The target is FlbT, a probable flagellum biosynthesis repressor from Caulobacter vibrioides. The site is a mostly helical surface, extended by a loop and some strand residues, where hydrophobic side chains lie among charged ones. The binder is a 115-residue nanobody.

Target sequence: MPLKLSLKPGEKFVLNGAVVQNGDRRGVLVLQNKASVLREKDIMQPDQVTTPARHIYFPVMMMYLDEVGAEKFYEEFATRLNEFMGVVRNPVVLQDCIAISKHVMAREYYKALMLSRKLIEYEDERLGHVSSGVSAGGDAG

Starting nanobody: QLQLVESGGGLVQAGGSMRLSCAASRNIRYYEMGWHRQAPGKQRELVAKIVGTSTDYADSVKGRFTISRDNTKNTVYLQMNSLKVEDTAVYYCAAEKLPLGGSYWGQGTQVTVSS

Computed backbone of the complex, before any changes:
């Protein structure tokens, strides 16, 4: 099924590993086949790397964007992942961390990146619960 | 906006040592940082770069120069040992904002190696 990408003027995104920038006008791209897309909102800048999960996401993103040069980010990735796993208590999150490591070792950087985003979501939800204090959620999970 | 300020240059005898510093105005952990140099009448050339934990050096300086950084001080260093007259140049600190940013450059610091 075709995928339509509505693009703002000057918007940057990644398409199958290529960094693309839209021109001066709003535009639409129609992808006729399956493609790996990373929209500008998912492209993390250095000053946005402010949490443990984001310290995992950023080097994985760099490996995805520069597969030829990916090895230069591996030590940072491995260090940050090990630190994160050292403080994780949730076994489902730990399983995701292990899966991220396996994908990175297999050079499957897009899959690793998708799971790294899931870590950020876990982290943000946990921080939200801490900020809320005595929130009595009916949530099973 | 990232600002870079070099210091530590000056006059040094051949065979001597010198350490250059580059102070950054914000956190540089995820930038590609580097030192370049430009001798009179020559093109600016890469001397050393650091990204993540990976370092890379021009062949002409391997074994003599060491790039390092202290992310807590937002500072990059170039330790230059066994200096030669041909190392005489203006040395520039540079940063590349990854993945989609631009390049940032310091004003440069003169290094003069006398025989």
């Amino acid at each position: 099924m075709p995928l339509k990408l509505s693009l703002k003027p000057g918007e940057k995104f990644v398409l199958n590993g290529a960094v693309v920038q839209n021109g001066d006008r709003r535009g639409v791209l129609v992808l006729q086949n399956k493609a790996s897309v990373l929209r500008e909102k998912d492209i993390m800048q250095p000053d946005q790397v402010t949490t443990p999960a984001r310290h995992i996401y950023f080097p994985v993103m760099m490996m995805y964007l520069d597969e030829v040069g990916a090895e230069k980010f591996y030590e940072e990735f491995a260090t940050r992942l090990n630190e994160f796993m050292g403080v994780v208590r949730n076994p489902v999150v730990l399983q995701d961390c292990i899966a991220i490591s396996k994908h990175v070792m297999a050079r499957e950087y897009y899959k690793a990146l998708m799971l790294s985003r899931k870590l950020i979501e876990y982290e943000d939800e946990r921080l939200g619960h801490v900020s809320s204090g005595v929130s009595a959620g009916g949530d099973a999970g | 906006q990232l600002q870079l300020v070099e210091s530590g240059g000056g006059l040094v005898q051949a065979g001597g040592s010198m350490r250059l510093s580059c102070a950054a105005s914000r956190n540089i952990r995820y930038y590609e940082m580097g030192w370049h140099r430009q001798a009179p009448g020559k093109q600016r050339e890469l001397v050393a770069k650091i990204v993540g934990t990976s370092t890379d050096y021009a062949d002409s300086v391997k074994g003599r120069f060491t790039i390092s950084r202290d992310n807590t001080k937002n500072t990059v260093y170039l330790q230059m040992n066994s200096l030669k007259v041909e190392d005489t140049a203006v040395y520039y600190c540079a940063a590349e904002k990854l993945p989609l940013g631009g390049s940032y450059w310091g004003q440069g610091t003169q290094v003069t190696v006398s025989s």

All structures and binding changes here are computed predictions, not measurements. Numbering runs sequentially along each chain, without an antibody scheme. The starting nanobody is the first lead.

## Mutant 1: E32Y and V51L

The binder's Glu32, in CDR1, has no stable target contact, while Val51, in CDR2, rests against FlbT's Lys72 and Phe73. With E32Y and V51L, the nanobody is predicted to bind about as tightly as the current lead, and neither is kept.

Tyr32 hydrogen-bonds to Lys72, but the binder's Leu51 and Ser54 no longer lie against that lysine. Gains and losses may cancel.

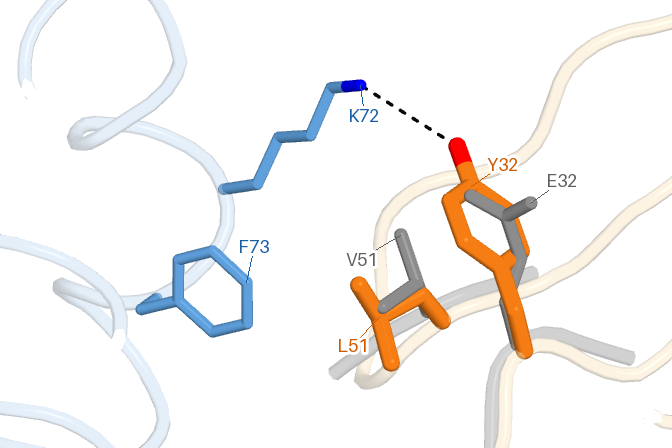
V51L and E32Y beside FlbT's Lys72 and Phe73, with old side chains gray, new ones orange and target residues blue. Dashes in these pictures mark polar contacts in a single prediction; only those that persist from model to model count as bonds in the text.

## Mutant 2: K97Q

Lys97, in CDR3, lies along the target's Gln45 and Pro46. K97Q leaves predicted affinity essentially as it is and is dropped.

Glutamine touches the same residues, which suggests that this contact does not need a positive charge.

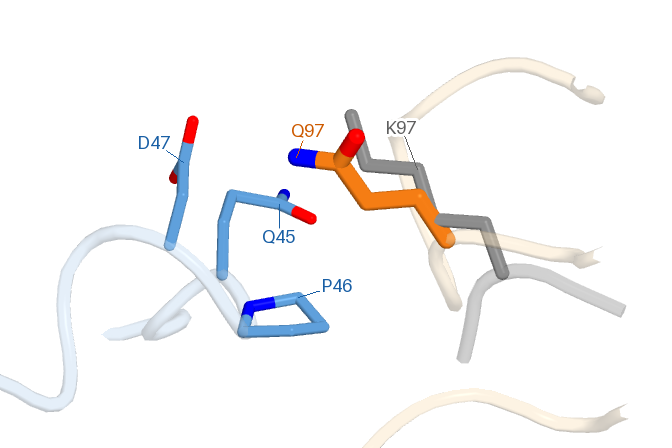
K97Q with the target's Gln45, Pro46 and Asp47.

## Mutant 3: T53K and P99L

Thr53, in CDR2, touches FlbT's Glu75, and Pro99, in CDR3, nestles among its Ile43, Met61, Met62 and Leu65. Together, T53K and P99L are expected to make a weaker binder than the current lead, which stays.

Neither new residue can be placed reliably, so contacts offer no explanation. Losing proline's rigidity could matter, but the two mutations cannot be separated.

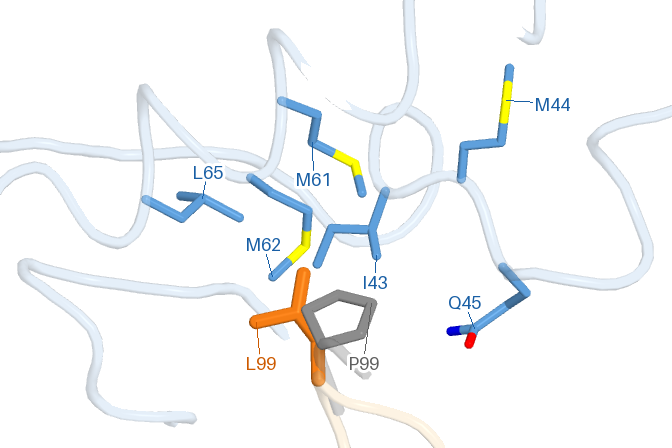
P99L with target residues including Ile43, Met61, Met62 and Leu65.

## Mutant 4: V51I, L100F, G101V and G102E

The binder's Val51 meets FlbT's Lys72 and Phe73. In CDR3, Leu100 touches the target's Lys12, Val19 and Ile43, and its backbone hydrogen-bonds to Lys12, while Gly101 and Gly102 make no lasting contact. Against the current lead, the four mutations give a predicted tie and are set aside.

Ile51 keeps valine's partners. Phe100 adds the target's Gln45 but loses the hydrogen bond, possibly an even trade, and Val101 and Glu102 stay off the interface.

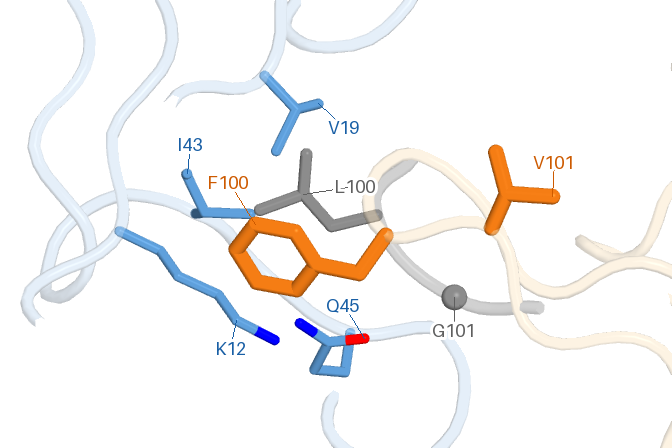
L100F and G101V with FlbT's Lys12, Val19, Ile43 and Gln45.

## Mutant 5: G52E and L100Q

Gly52, in CDR2, only grazes the target's Lys72, while the binder's Leu100 covers FlbT's Lys12, Val19 and Ile43. In short, the prediction for G52E with L100Q is far worse binding, and the lead is unchanged.

The mutant's placement is too uncertain to read contacts from. A polar glutamine may suit Val19 and Ile43 poorly, or the glutamate may be repelled by the target's Glu76, but both are inferences.

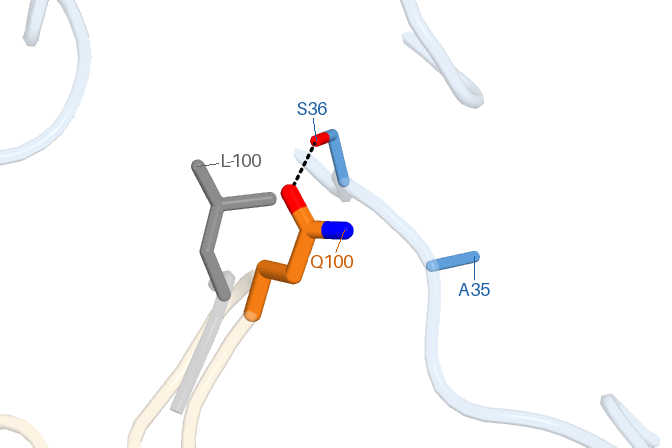
L100Q with FlbT's Ala35 and Ser36, the old binder superimposed on the new pose.

## Mutant 6: Y30I and T53R

Tyr30, in CDR1, sits against FlbT's Pro46, Val49 and Phe58, and both touches and hydrogen-bonds to its His55 and Glu76. The binder's Thr53 meets the target's Glu75. With Y30I and T53R, the modelled binder is about as tight as the current lead, so neither goes forward.

Ile30 retains only the hydrophobic partners, while Arg53 forms a salt bridge with Glu75. Either the bridge offsets a loss, or tyrosine's hydrogen bonds may contribute little.

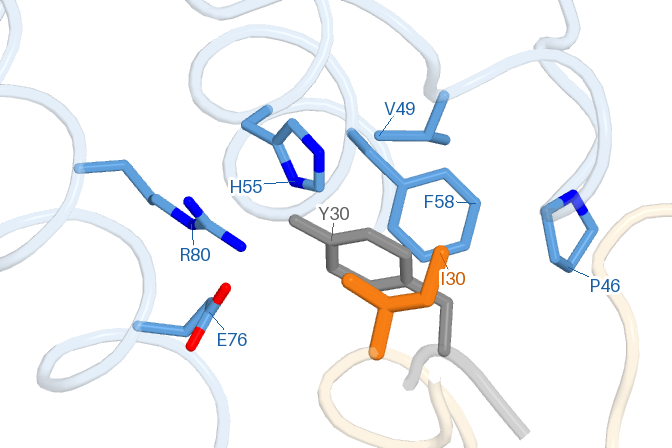
Y30I among the target's Pro46, Val49, His55, Phe58, Glu76 and Arg80.

## Mutant 7: V51I and G102I

The binder's Val51 leans on FlbT's Lys72 and Phe73, whereas Gly102 has no regular partner. V51I with G102I weakens predicted affinity, and the pair is discarded.

Ile51 now touches only Phe73. The binder's Thr53 leaves the target's Glu75 and its Pro99 leaves Met62, although its Lys97 gains a salt bridge to FlbT's Asp47. Since V51I was tolerated in mutant 4, a branched residue at 102 may be disturbing CDR3, though that is not isolated.

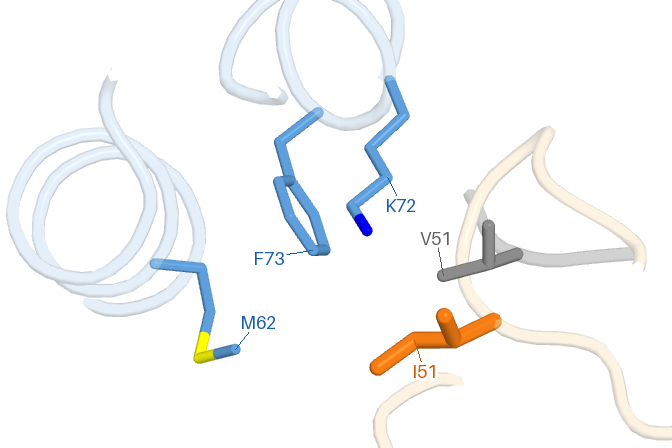
V51I with FlbT's Met62, Lys72 and Phe73.

## Mutant 8: Y30L

The binder's Tyr30 occupies the target's Pro46, Val49 and Phe58 patch, hydrogen-bonding to His55 and Glu76. Y30L is predicted to make binding stronger, and this mutant becomes the current lead.

Leu30 keeps the patch and still touches Glu76, without the hydrogen bonds, while the binder's Pro99 picks up FlbT's Val14. Hydrophobic contact seems to be what matters at position 30, perhaps because the hydrogen bonds merely replace ones made with water.

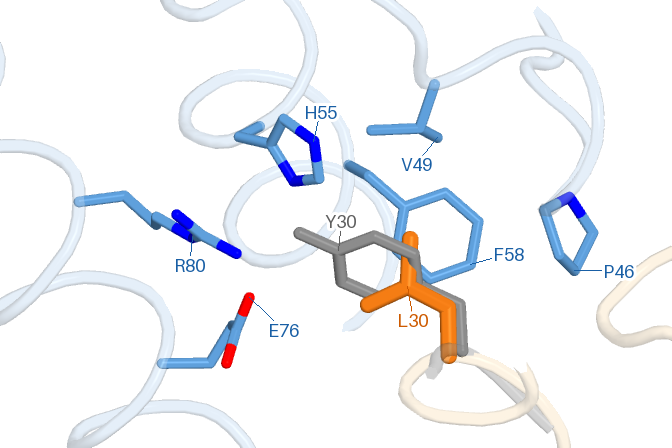
Y30L with the target's Pro46, Val49, His55, Phe58, Glu76 and Arg80.

## Mutant 9: R29G, L30Y, L100F and G101E

In this lead, CDR1's Arg29 forms a salt bridge with FlbT's Glu76, and Leu30 fills the Phe58 patch. CDR3's Leu100 touches the target's Val19, Ile43 and Gln45, the last of which Gly101 just brushes. Against the current lead, the four mutations lose heavily on predicted binding, and none is retained.

Gly29 and Glu101 make no stable contact, Tyr30 restores hydrogen bonding, and Phe100 keeps leucine's partners. The lost salt bridge and a floppier CDR1 could contribute, as could undoing Y30L.

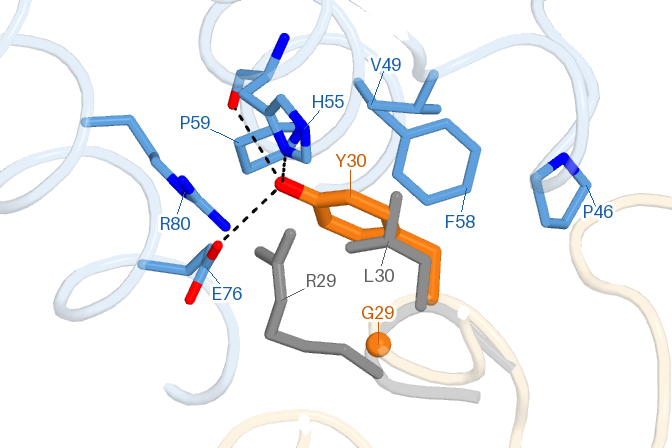
L30Y and R29G with target residues including His55, Phe58, Pro59 and Glu76.

## Mutant 10: L100F

Here only the binder's Leu100 changes, from its seat on FlbT's Val19, Ile43 and Gln45. The computed verdict on L100F is worse binding, so leucine stays.

Phe100 touches the target's Lys12, Val19 and Ile43, with a backbone hydrogen bond to Gln45, but neighbouring Pro99 loses FlbT's Val14 and Ile43. The larger ring may displace the loop, a cost that the different background of mutant 4 could have masked.

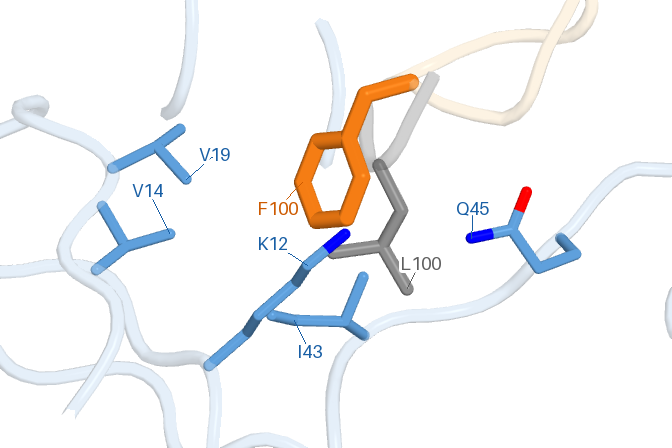
L100F with FlbT's Lys12, Val14, Val19, Ile43 and Gln45.

## Mutant 11: V51I and S54Y

In CDR2, Val51 and Ser54 both touch the target's Lys72, and Val51 also meets Phe73. V51I and S54Y yield a binder predicted to be about as tight as the current lead, which remains in place.

Tyr54 lies along FlbT's Glu71 and Lys72 and hydrogen-bonds to the Glu71 backbone. However, the binder's Thr53 loses its hydrogen bonding to the Lys72 backbone, so one attachment appears to replace another.

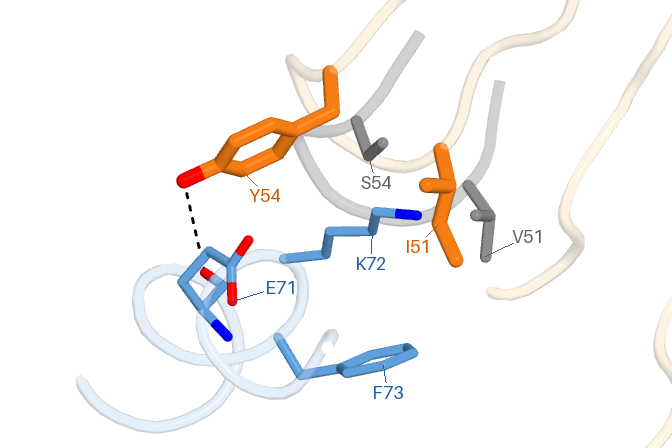
V51I and S54Y with the target's Glu71, Lys72 and Phe73.

## Mutant 12: P99V

The binder's Pro99 is surrounded by FlbT's Val14, Ile43, Met61, Met62 and Leu65. P99V slightly weakens predicted affinity and is not adopted.

Val99 keeps Ile43, Met62 and Leu65 but misses Val14 and Met61, and adjacent Leu100 trades the target's Val19 and Gln45 for Lys12 and Glu40. Valine is close to proline in size, but probably holds the loop differently.

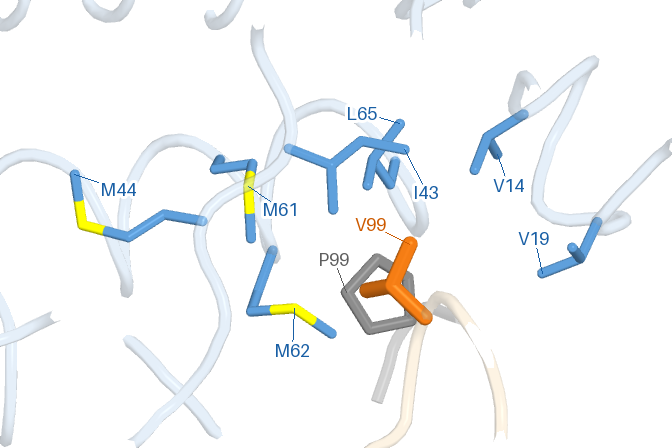
P99V with target residues including Val14, Ile43, Met61, Met62 and Leu65.

## Mutant 13: L100V

The binder's Leu100 spans the target's Val19, Ile43 and Gln45. L100V is expected to make binding far weaker than in the current lead, and it is rejected.

Val100 still reaches Val19 and Ile43, and its backbone hydrogen-bonds to Gln45. The binder's Thr53 loses a hydrogen bond to FlbT's Lys72, and its Pro99 loses Val14. These modest changes do not explain so large a drop, though a shorter, beta-branched side chain may fit less snugly.

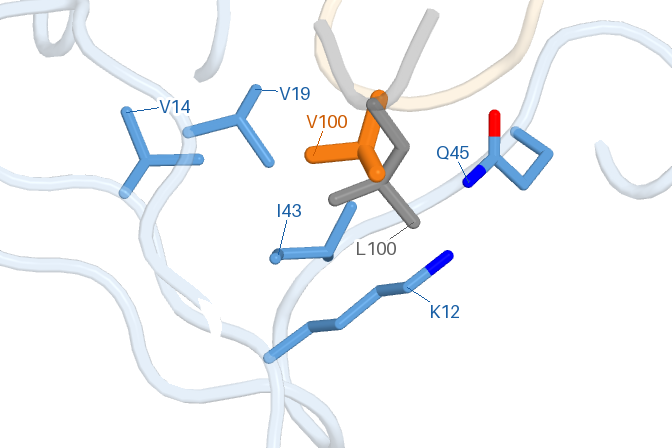
L100V with FlbT's Lys12, Val14, Val19, Ile43 and Gln45.

## Mutant 14: L30Y, V51I, G52L and S54Y

The binder's Leu30 contacts FlbT's Pro46, Val49, Phe58 and Glu76. In CDR2, Val51 meets the target's Lys72 and Phe73, Ser54 touches Lys72, and Gly52 hardly reaches it. Against the current lead, this set wins on predicted binding, and all four mutations are carried forward.

Leu52 now rests on Phe73 and Glu76, Ile51 on Phe73, and Tyr54 on the target's Glu71 and Lys72. Tyr30 again hydrogen-bonds to FlbT's His55 and Glu76. G52L is a plausible contributor, since V51I with S54Y only tied and leucine had beaten tyrosine at 30, but no mutant tests it alone.

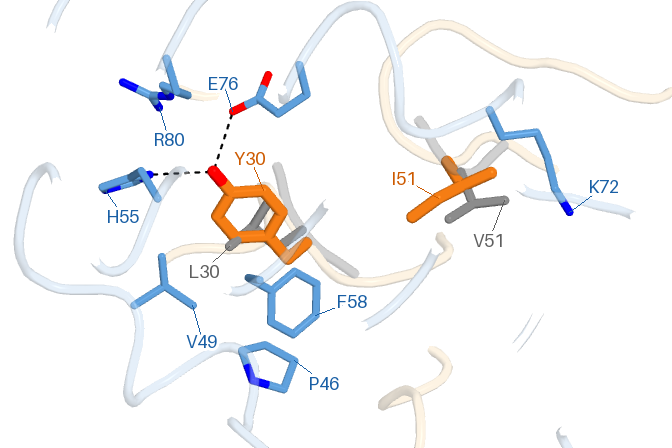
L30Y and V51I with target residues including His55, Phe58, Lys72 and Glu76.

## Mutant 15: E96L and S103L

Glu96 and Ser103 flank the tip of CDR3, and neither has a persistent target contact. The prediction for E96L with S103L comes down to slightly better binding, making this the current lead.

Neither leucine engages FlbT steadily, so contacts do not account for the gain. An indirect effect on loop shape is possible.

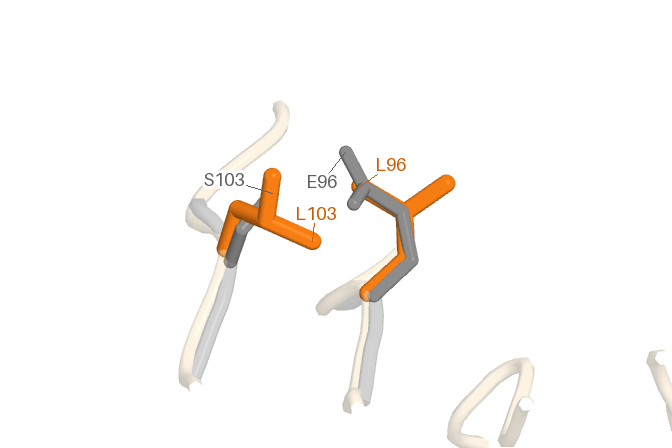
E96L and S103L, with no target residue near enough to be drawn.

## Mutant 16: P99M

In this lead, the binder's Pro99 sits against FlbT's Ile43, Met61, Met62 and Leu65. P99M lowers predicted affinity, so proline is retained.

Met99 keeps Ile43 and Leu65 but exchanges the methionines for the target's Val14 and Val19. The binder's Lys97 also leaves FlbT's Gln45 and Pro46, and its Leu100 leaves Ile43. A long, flexible side chain appears to reseat CDR3 less favorably.

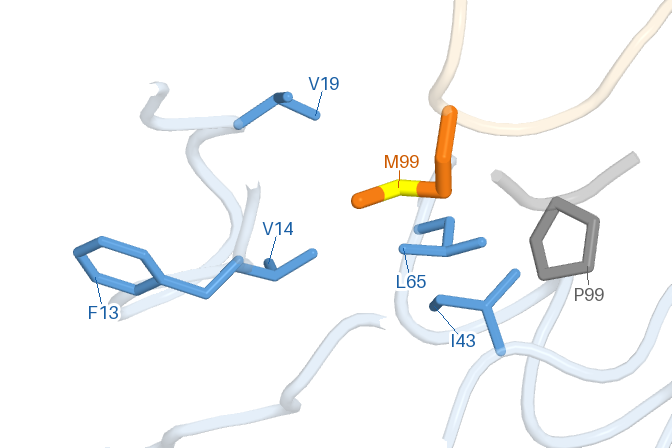
P99M with FlbT's Phe13, Val14, Val19, Ile43 and Leu65, the old binder superimposed on the new pose.

## The final design and what FlbT favors

The best design is mutant 15, predicted to bind far better than the start. It carries V51I, G52L, S54Y, E96L and S103L, with position 30 back at tyrosine.

Final sequence: QLQLVESGGGLVQAGGSMRLSCAASRNIRYYEMGWHRQAPGKQRELVAKIILTYTDYADSVKGRFTISRDNTKNTVYLQMNSLKVEDTAVYYCAALKLPLGGLYWGQGTQVTVSS

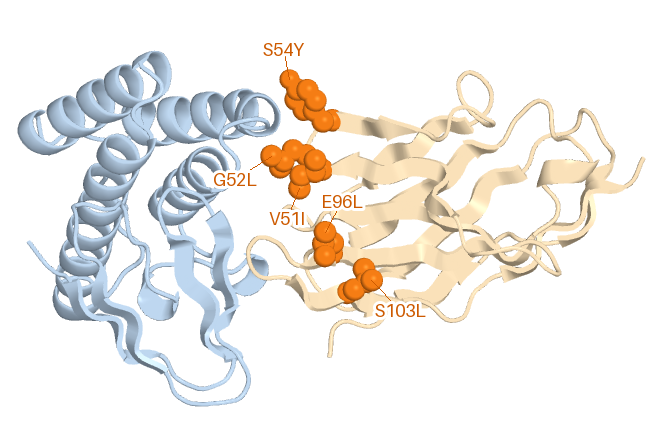
The final complex, with FlbT pale blue, the nanobody pale orange and side chains that differ from the start as orange spheres.

The predictions favor hydrophobic contact from all three CDRs. Binder position 30 should cover FlbT's Pro46, Val49 and Phe58. Leucine does better in the direct comparison, although tyrosine serves in the final design. In CDR2, the favored combination places Ile51 and Leu52 against the target's Phe73 and Tyr54 along its Lys72.

In CDR3, the predictions prefer proline at 99, against FlbT's Ile43, Met61, Met62 and Leu65, and leucine at 100, beside Ile43. Binder position 97 accepts lysine or glutamine, and leucines at 96 and 103 together help slightly.

They argue against valine or phenylalanine at 100, and against methionine or, more mildly, valine at 99. G52E with L100Q and T53K with P99L are also disfavored, though only tested as pairs. New hydrogen bonds and salt bridges often come without a predicted gain, so the safer course is to preserve the fit of Pro99 and Leu100 while extending CDR2's contact around the target's Phe73.